# Nanobody swaps against ribosomal protein L18e

The target is 50S ribosomal protein L18e from a Candidatus Bathyarchaeota archaeon.

Target sequence: MSRSPELRSRAARKVLLAVEESAKHSRFWKSVEEILSKSRSRRAEVNIGKIARLTKPGDKIVVPGKVLGGGSIKHAVTVAALSFSSTALNKLRAAGCNVMQIDEFAKVEPKGSGVKIIV

Starting nanobody, numbered sequentially along the chain: QVQLQESGGGLVQAGGSLRLSCAASERSSSIKVMGWFRQGPGKEREFAAAILLGYGITYYADSVKGRFTISRDNDKNTVYLQMNSLKPDDTAVYYCAAGEILAGPDGIRPSGFDYWGQGTQVTVSS

All structures and binding outcomes below are computed predictions, not measurements.

## Candidate 1

Problem. The binder's CDR3 residues A103 and G104 only graze target V115, with G104 also near F28. How does A103→V/G104→I compare with the starting sequence?

Solution. It probably outperforms it, and becomes the parent sequence. V103 rests against target K116, and I104 against R27 and F28. The larger hydrophobic side chains likely fill space that alanine and glycine leave empty, though their separate contributions are unknown.

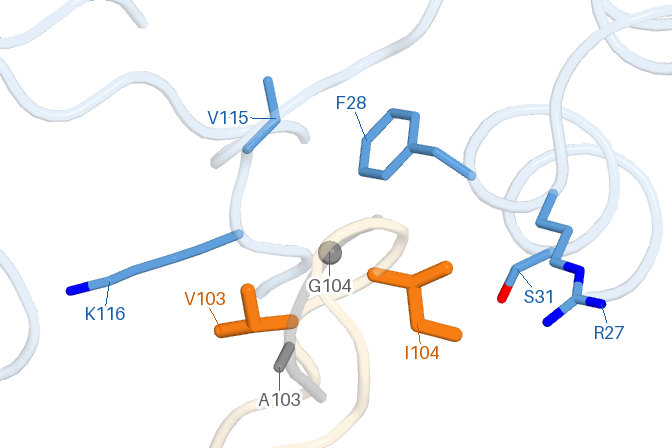
A103→V/G104→I beside target R27, F28, S31, V115 and K116, with old side chains gray, new ones orange and target residues blue. Dashes in these pictures mark polar contacts in a single prediction; the text follows the consensus of the predictions, so the two can differ.

## Candidate 2

Problem. Neither binder S30 in CDR1 nor G56 in CDR2 holds a steady contact with the target. Does S30→N/G56→D hurt or help predicted binding?

Solution. It helps in the model, and both swaps join the parent sequence. N30 still makes no lasting contact, while D56 brushes target K38. An acid near that lysine may be favorable, but such light contact explains little.

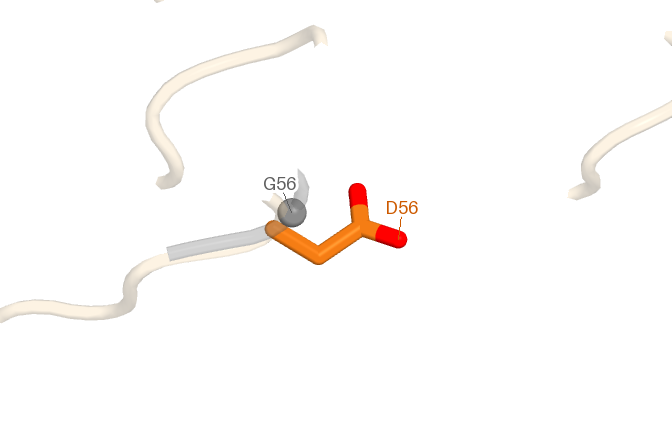
G56→D, with no target residue close enough to draw.

## Candidate 3

Problem. Binder I57 in CDR2 lies against target E34, I35 and K38, while I104 now sits on target S31. Is I57→F/I104→F predicted to make the binder stickier?

Solution. No, it is predicted to be far less sticky, so the parent sequence stays. The model cannot place this candidate reliably. One or both aromatic rings may be too bulky for sites that accommodate isoleucine.

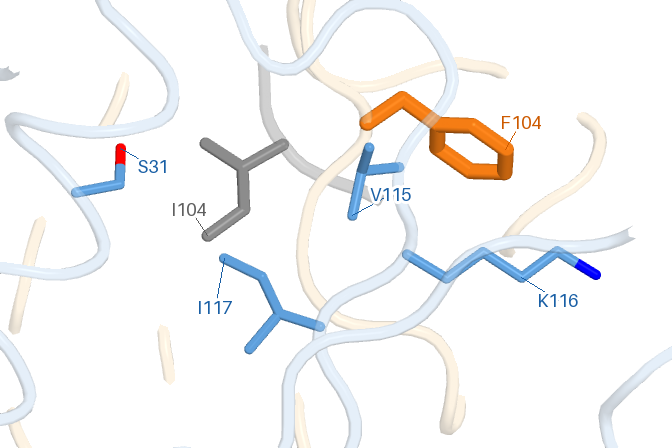
I104→F overlaid on the parent's pose, with target S31, V115, K116 and I117.

## Candidate 4

Problem. Binder E100 in CDR3 forms a salt bridge with target R53, and I104 contacts target S31. Is E100→Y/I104→Q expected to increase affinity?

Solution. No, a decrease is expected, and the swaps are dropped. Y100 leans on target L54, while Q104 meets G114 and makes a backbone hydrogen bond with V115. Binder Y55 also gains contact with target V119, and binder P105 with S31. These additions apparently cannot make up for losing the salt bridge, the isoleucine or both.

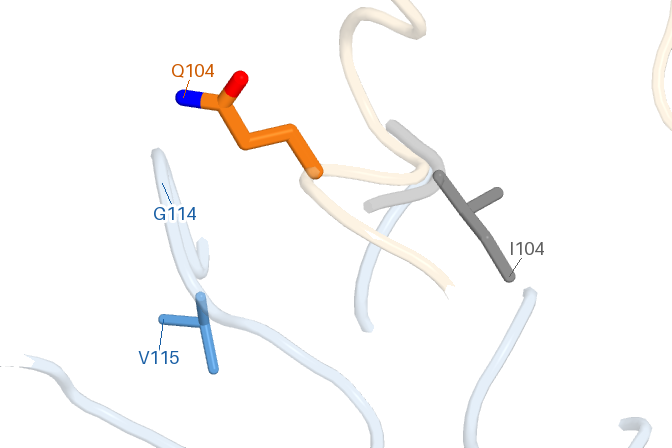
I104→Q with target G114 and V115, the old binder overlaid on the new pose.

## Candidate 5

Problem. Binder L52 in CDR2 touches target I35. L102 in CDR3 nestles against target I117, and their backbones share a hydrogen bond. Would L52→W/L102→F be predicted to mature affinity?

Solution. No, predicted affinity erodes sharply, and the parent sequence stands. W52 reaches target I35, I117 and V119, but F102 loses the backbone bond and only skims V115, K116 and I117. The added bulk may push CDR3 away from this stretch of the target.

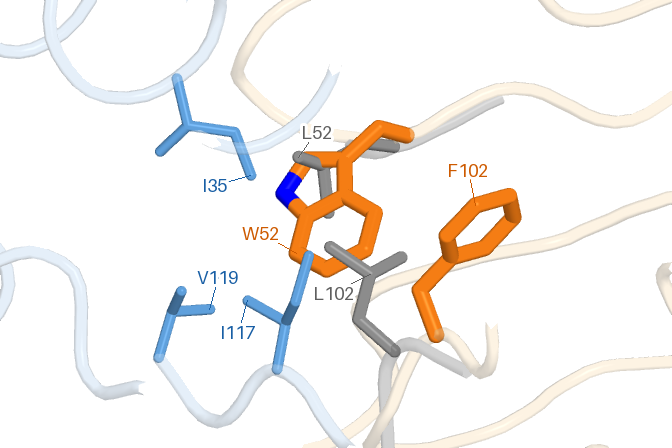
L52→W/L102→F with target I35, I117 and V119.

## Candidate 6

Problem. In the binder's CDR3, P105 rests on target R27, and G112 has no stable contact. Evaluate P105→N/G112→D against the parent sequence.

Solution. It probably outperforms the parent sequence and takes its place. N105 hydrogen-bonds to the backbone of target G114, while binder D112 stays out of steady contact. Asparagine can donate hydrogen bonds where proline cannot, a plausible source of the gain, although an indirect effect of D112 is possible.

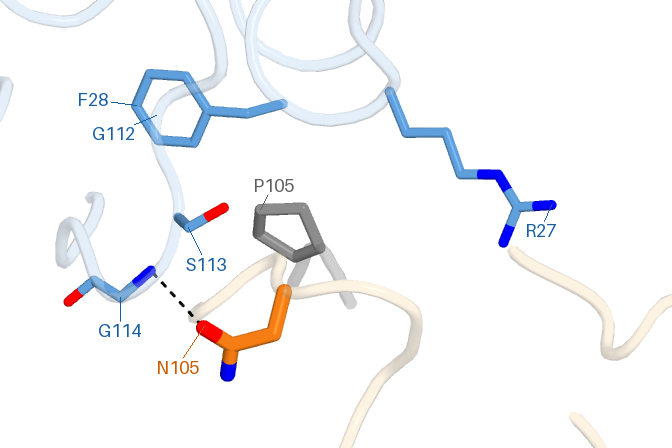
P105→N with target R27, F28, G112, S113 and G114.

## Candidate 7

Problem. Binder Y59 in CDR2 lies against target S31 and hydrogen-bonds to it, while L102 holds target I117. Say whether Y59→M/L102→G hurts or helps predicted binding.

Solution. It hurts badly in the model and is not kept. No dependable binding pose emerges. Methionine lacks tyrosine's hydroxyl, and glycine removes a hydrophobic side chain while loosening the backbone, so either could undo an anchor.

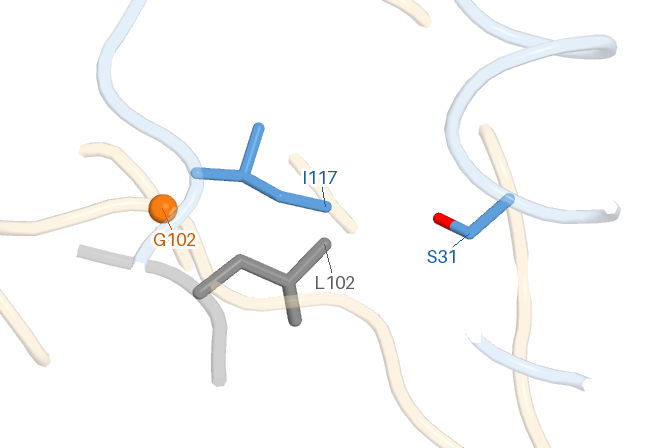
L102→G overlaid on the parent's pose, with target S31 and I117.

## Candidate 8

Problem. Binder K32 in CDR1 touches target V119 and sits near the like charge of target K50. Binder G54 in CDR2 grazes target R42. Does K32→E/G54→S make the modelled binder stickier?

Solution. No, it is predicted to be about equally sticky, and the parent sequence is retained. E32 keeps V119 and forms a salt bridge with K50. S54 gains a hydrogen bond involving backbone with R42, and binder Y55 bonds to the backbone of target A44. These favorable-looking contacts do not explain the flat result, though exposed polar groups often give up comparable bonds to water.

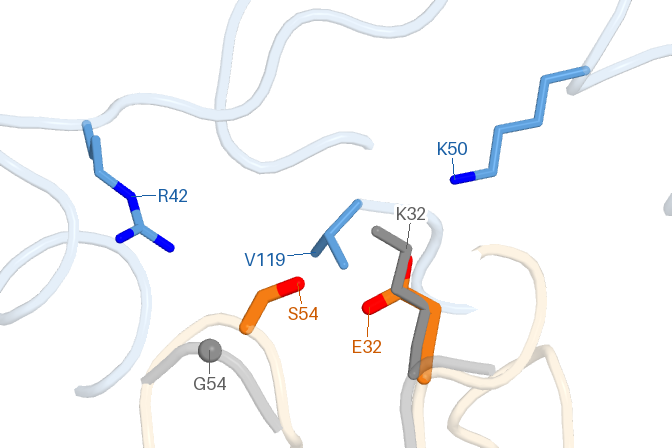
K32→E/G54→S with target R42, K50 and V119.

## Candidate 9

Problem. Binder I57 contacts target E34, I35 and K38, and L102 pairs with target I117. Is I57→W/L102→W expected to raise affinity?

Solution. No, a large decrease is expected, so neither swap is carried forward. The model finds no convincing arrangement for the complex. As with phenylalanine at these positions, large rings may simply not fit.

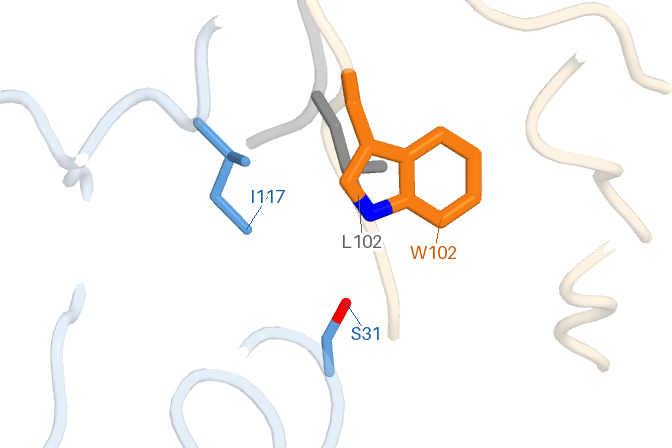
L102→W overlaid on the parent's pose, with target S31 and I117.

## Candidate 10

Problem. Binder K32 lies by target K50 and V119, and I101 in CDR3 presses against target L54 and K116. Would K32→E/I101→A count as affinity-maturing in the model?

Solution. No, it erodes predicted affinity and is set aside. E32 again bridges to K50, but A101 only brushes target L54, I117 and I118, and binder V103 loses contact with target G114. Since K32→E also appears in a neutral candidate, the loss of hydrophobic bulk at 101 is the likelier cause.

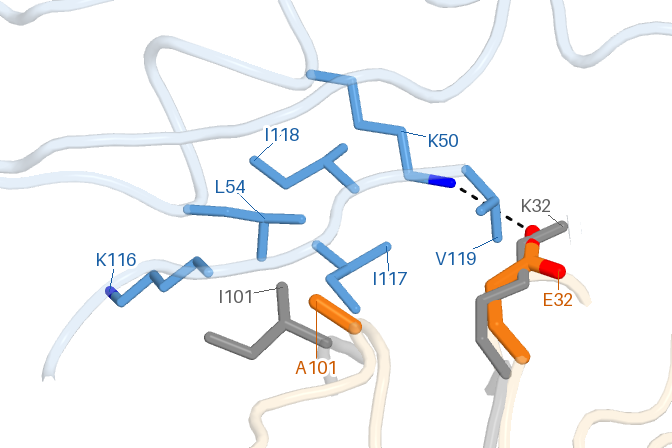
K32→E/I101→A with target K50, L54, K116, I117, I118 and V119.

## Candidate 11

Problem. Binder G54 lies at the fringe of target R42, and G107 in CDR3 makes no steady contact. Evaluate G54→S/G107→E against the parent sequence.

Solution. It probably underperforms by a wide margin, leaving the parent sequence in place. Neither new residue engages the target steadily. Binder Y55 gains a hydrogen bond involving backbone with target K38, and I101 reaches target I118, but framework D62 loses its salt bridge with target R27. G54→S is tolerated in candidate 8, so suspicion falls on position 107, where the loop may need glycine's flexibility.

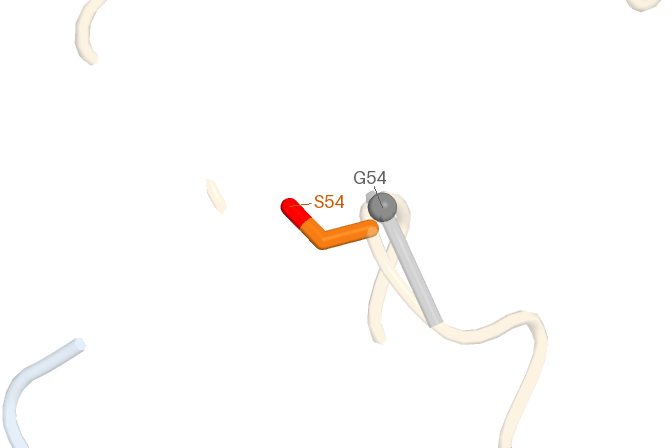
G54→S, with no target residue near enough to show.

## Candidate 12

Problem. Binder E100 bridges to target R53 and touches L54, while I104 now rests on target R27 and F28. Does E100→S/I104→V hurt or help predicted binding?

Solution. It hurts greatly in the model and is discarded. S100 keeps L54 but loses the salt bridge, whereas V104 keeps both neighbors. Binder N105 moves its hydrogen bond from the backbone of target G114 to that of K111. The missing charge may matter, as may a shift in the loop around the smaller valine.

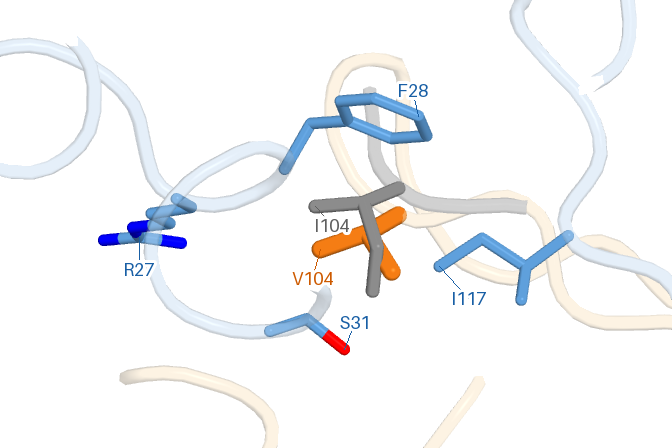
I104→V with target R27, F28, S31 and I117.

## Candidate 13

Problem. Binder D56 skims target K38, and neighboring I57 lies across target E34, I35 and K38. Is D56→R/I57→H predicted to make the binder stickier?

Solution. No, it comes out far less sticky in the prediction, and the parent sequence stays. Its placement on the target is uncertain. Arginine could repel K38, and the polar histidine ring may replace isoleucine poorly against I35.

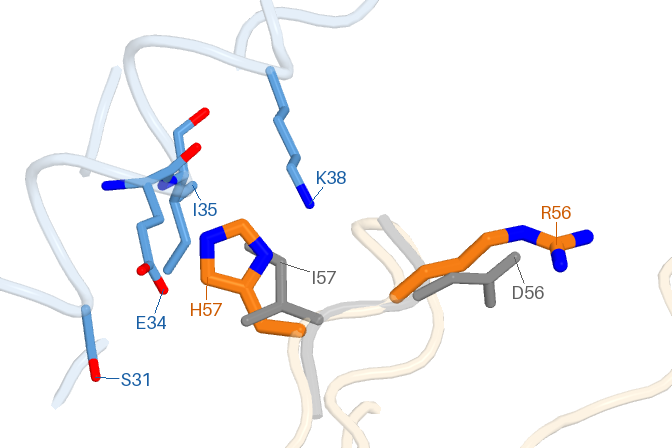
D56→R/I57→H with target S31, E34, I35 and K38.

## Candidate 14

Problem. Binder I57 covers target E34, I35 and K38, and I101 contacts target L54 and K116. Is I57→S/I101→P expected to increase affinity?

Solution. No, a steep decrease is expected, and the candidate is dropped. The model settles on no trustworthy pose. Serine gives up hydrophobic surface, while proline could distort the backbone just before binder L102 and its hydrogen bond.

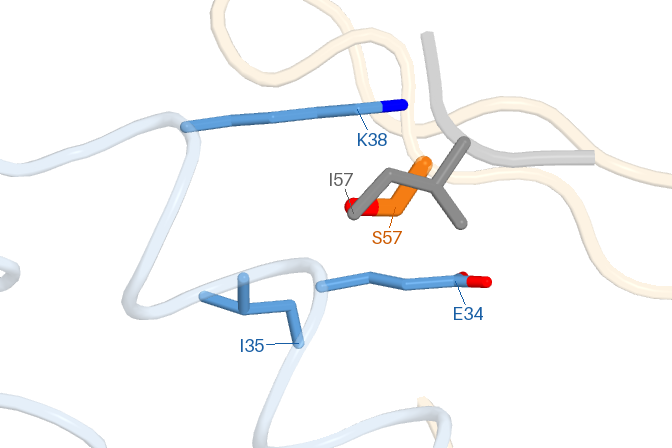
I57→S with target E34, I35 and K38.

## Candidate 15

Problem. Binder Y55 in CDR2 lies against target I35, S39 and V119. D106 in CDR3 has a hydrogen bond involving backbone with target R27. Would Y55→W/D106→S be predicted to mature affinity?

Solution. No, modelled affinity erodes, and the parent sequence stands. W55 contacts target I35, K38, R42 and V119 and bonds to the backbone of R42. S106 loses the R27 bond and only grazes target G114. That loss may outweigh the wider reach of tryptophan, but neither swap is tested alone.

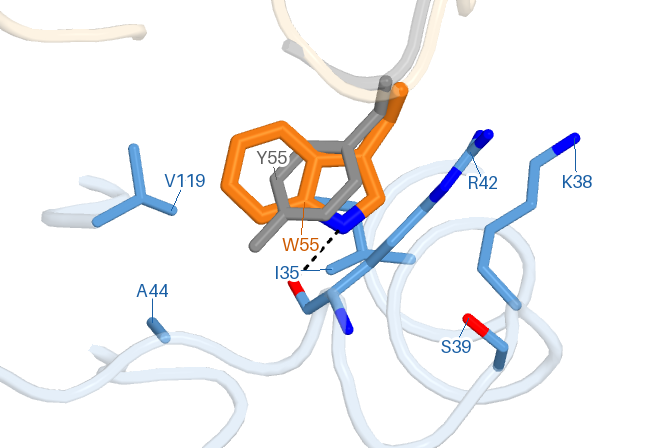
Y55→W with target I35, K38, S39, R42, A44 and V119.

## Candidate 16

Problem. Binder E100 meets target R53 and L54, and I104 sits against target R27 and F28. Evaluate E100→D/I104→T against the parent sequence.

Solution. It probably underperforms and is not adopted. D100 keeps both contacts and adds a salt bridge with target K50, but T104 makes only glancing contact with R27, F28 and S31. With the charge preserved, the smaller, more polar residue at 104 is the likelier liability.

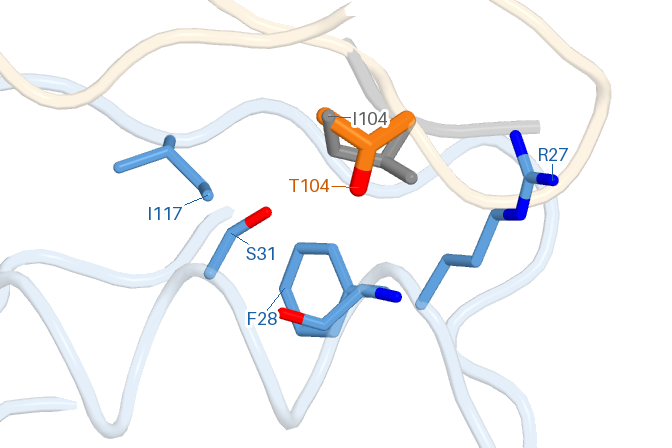
I104→T with target R27, F28, S31 and I117.

## Candidate 17

Problem. Binder N30 now brushes target R53, and D56 brushes target K38. Say whether N30→D/D56→Y hurts or helps predicted binding.

Solution. Neither: the prediction is about level, and the parent sequence is kept. D30 remains at the edge of R53, and Y56 forms a hydrogen bond involving backbone with K38. Both positions seem peripheral, and an acid at 56 appears dispensable, at least in this pairing.

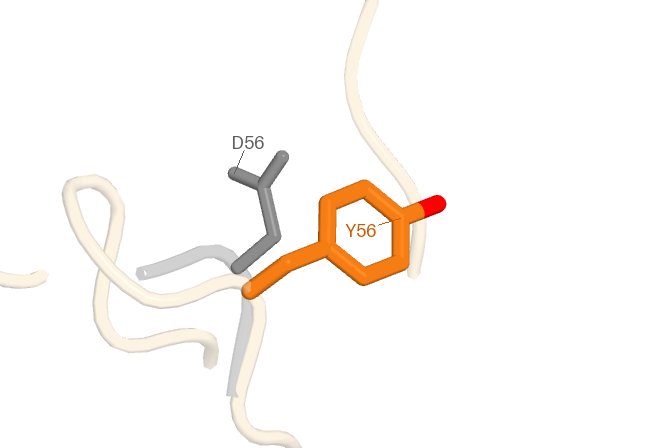
D56→Y, with no target residue within drawing range.

## What the predictions favor

The best design comes from candidate 6 and carries S30→N/G56→D/A103→V/G104→I/P105→N/G112→D. It is predicted to bind far better than the start, with a confidently modelled interface.

Final sequence: QVQLQESGGGLVQAGGSLRLSCAASERSSNIKVMGWFRQGPGKEREFAAAILLGYDITYYADSVKGRFTISRDNDKNTVYLQMNSLKPDDTAVYYCAAGEILVINDGIRPSDFDYWGQGTQVTVSS

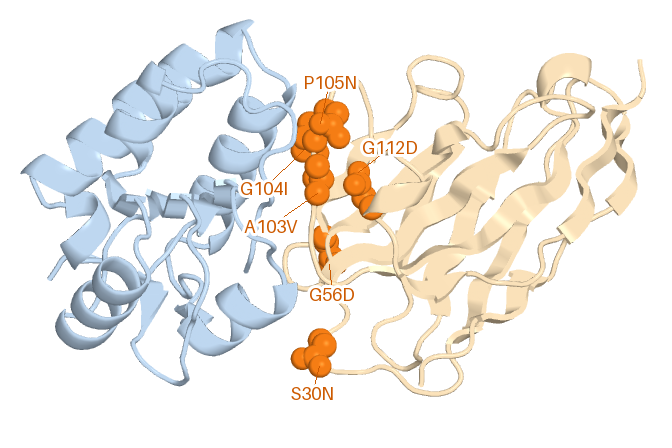
The whole final complex, with the target pale blue, the binder pale orange and side chains that differ from the start as orange spheres.

Because the swaps come in pairs, preferences at single positions are inferences. In CDR3, the predictions favor medium-sized aliphatic side chains: I101 against target L54 and K116, L102 against I117 with its backbone bond intact, V103 against G114 and K116, and I104 against R27 and F28. Polar contacts flank this run, with an acid at binder 100 for target R53, N105 for the backbone of target G114, and D106 for target R27.

In CDR2, the models favor binder L52, Y55 and I57 around target I35, along with Y59 hydrogen-bonded to target S31. Framework D62 supplies a salt bridge to target R27. Binder positions 30, 32 and 56 look more forgiving.

The predictions argue against aromatic rings at binder 57, 102 and 104, against small or polar replacements for the aliphatic residues at those positions or at 101, and probably against replacing binder G107. Extra salt bridges and hydrogen bonds bring no predicted gain in candidates that also disturb the hydrophobic fit.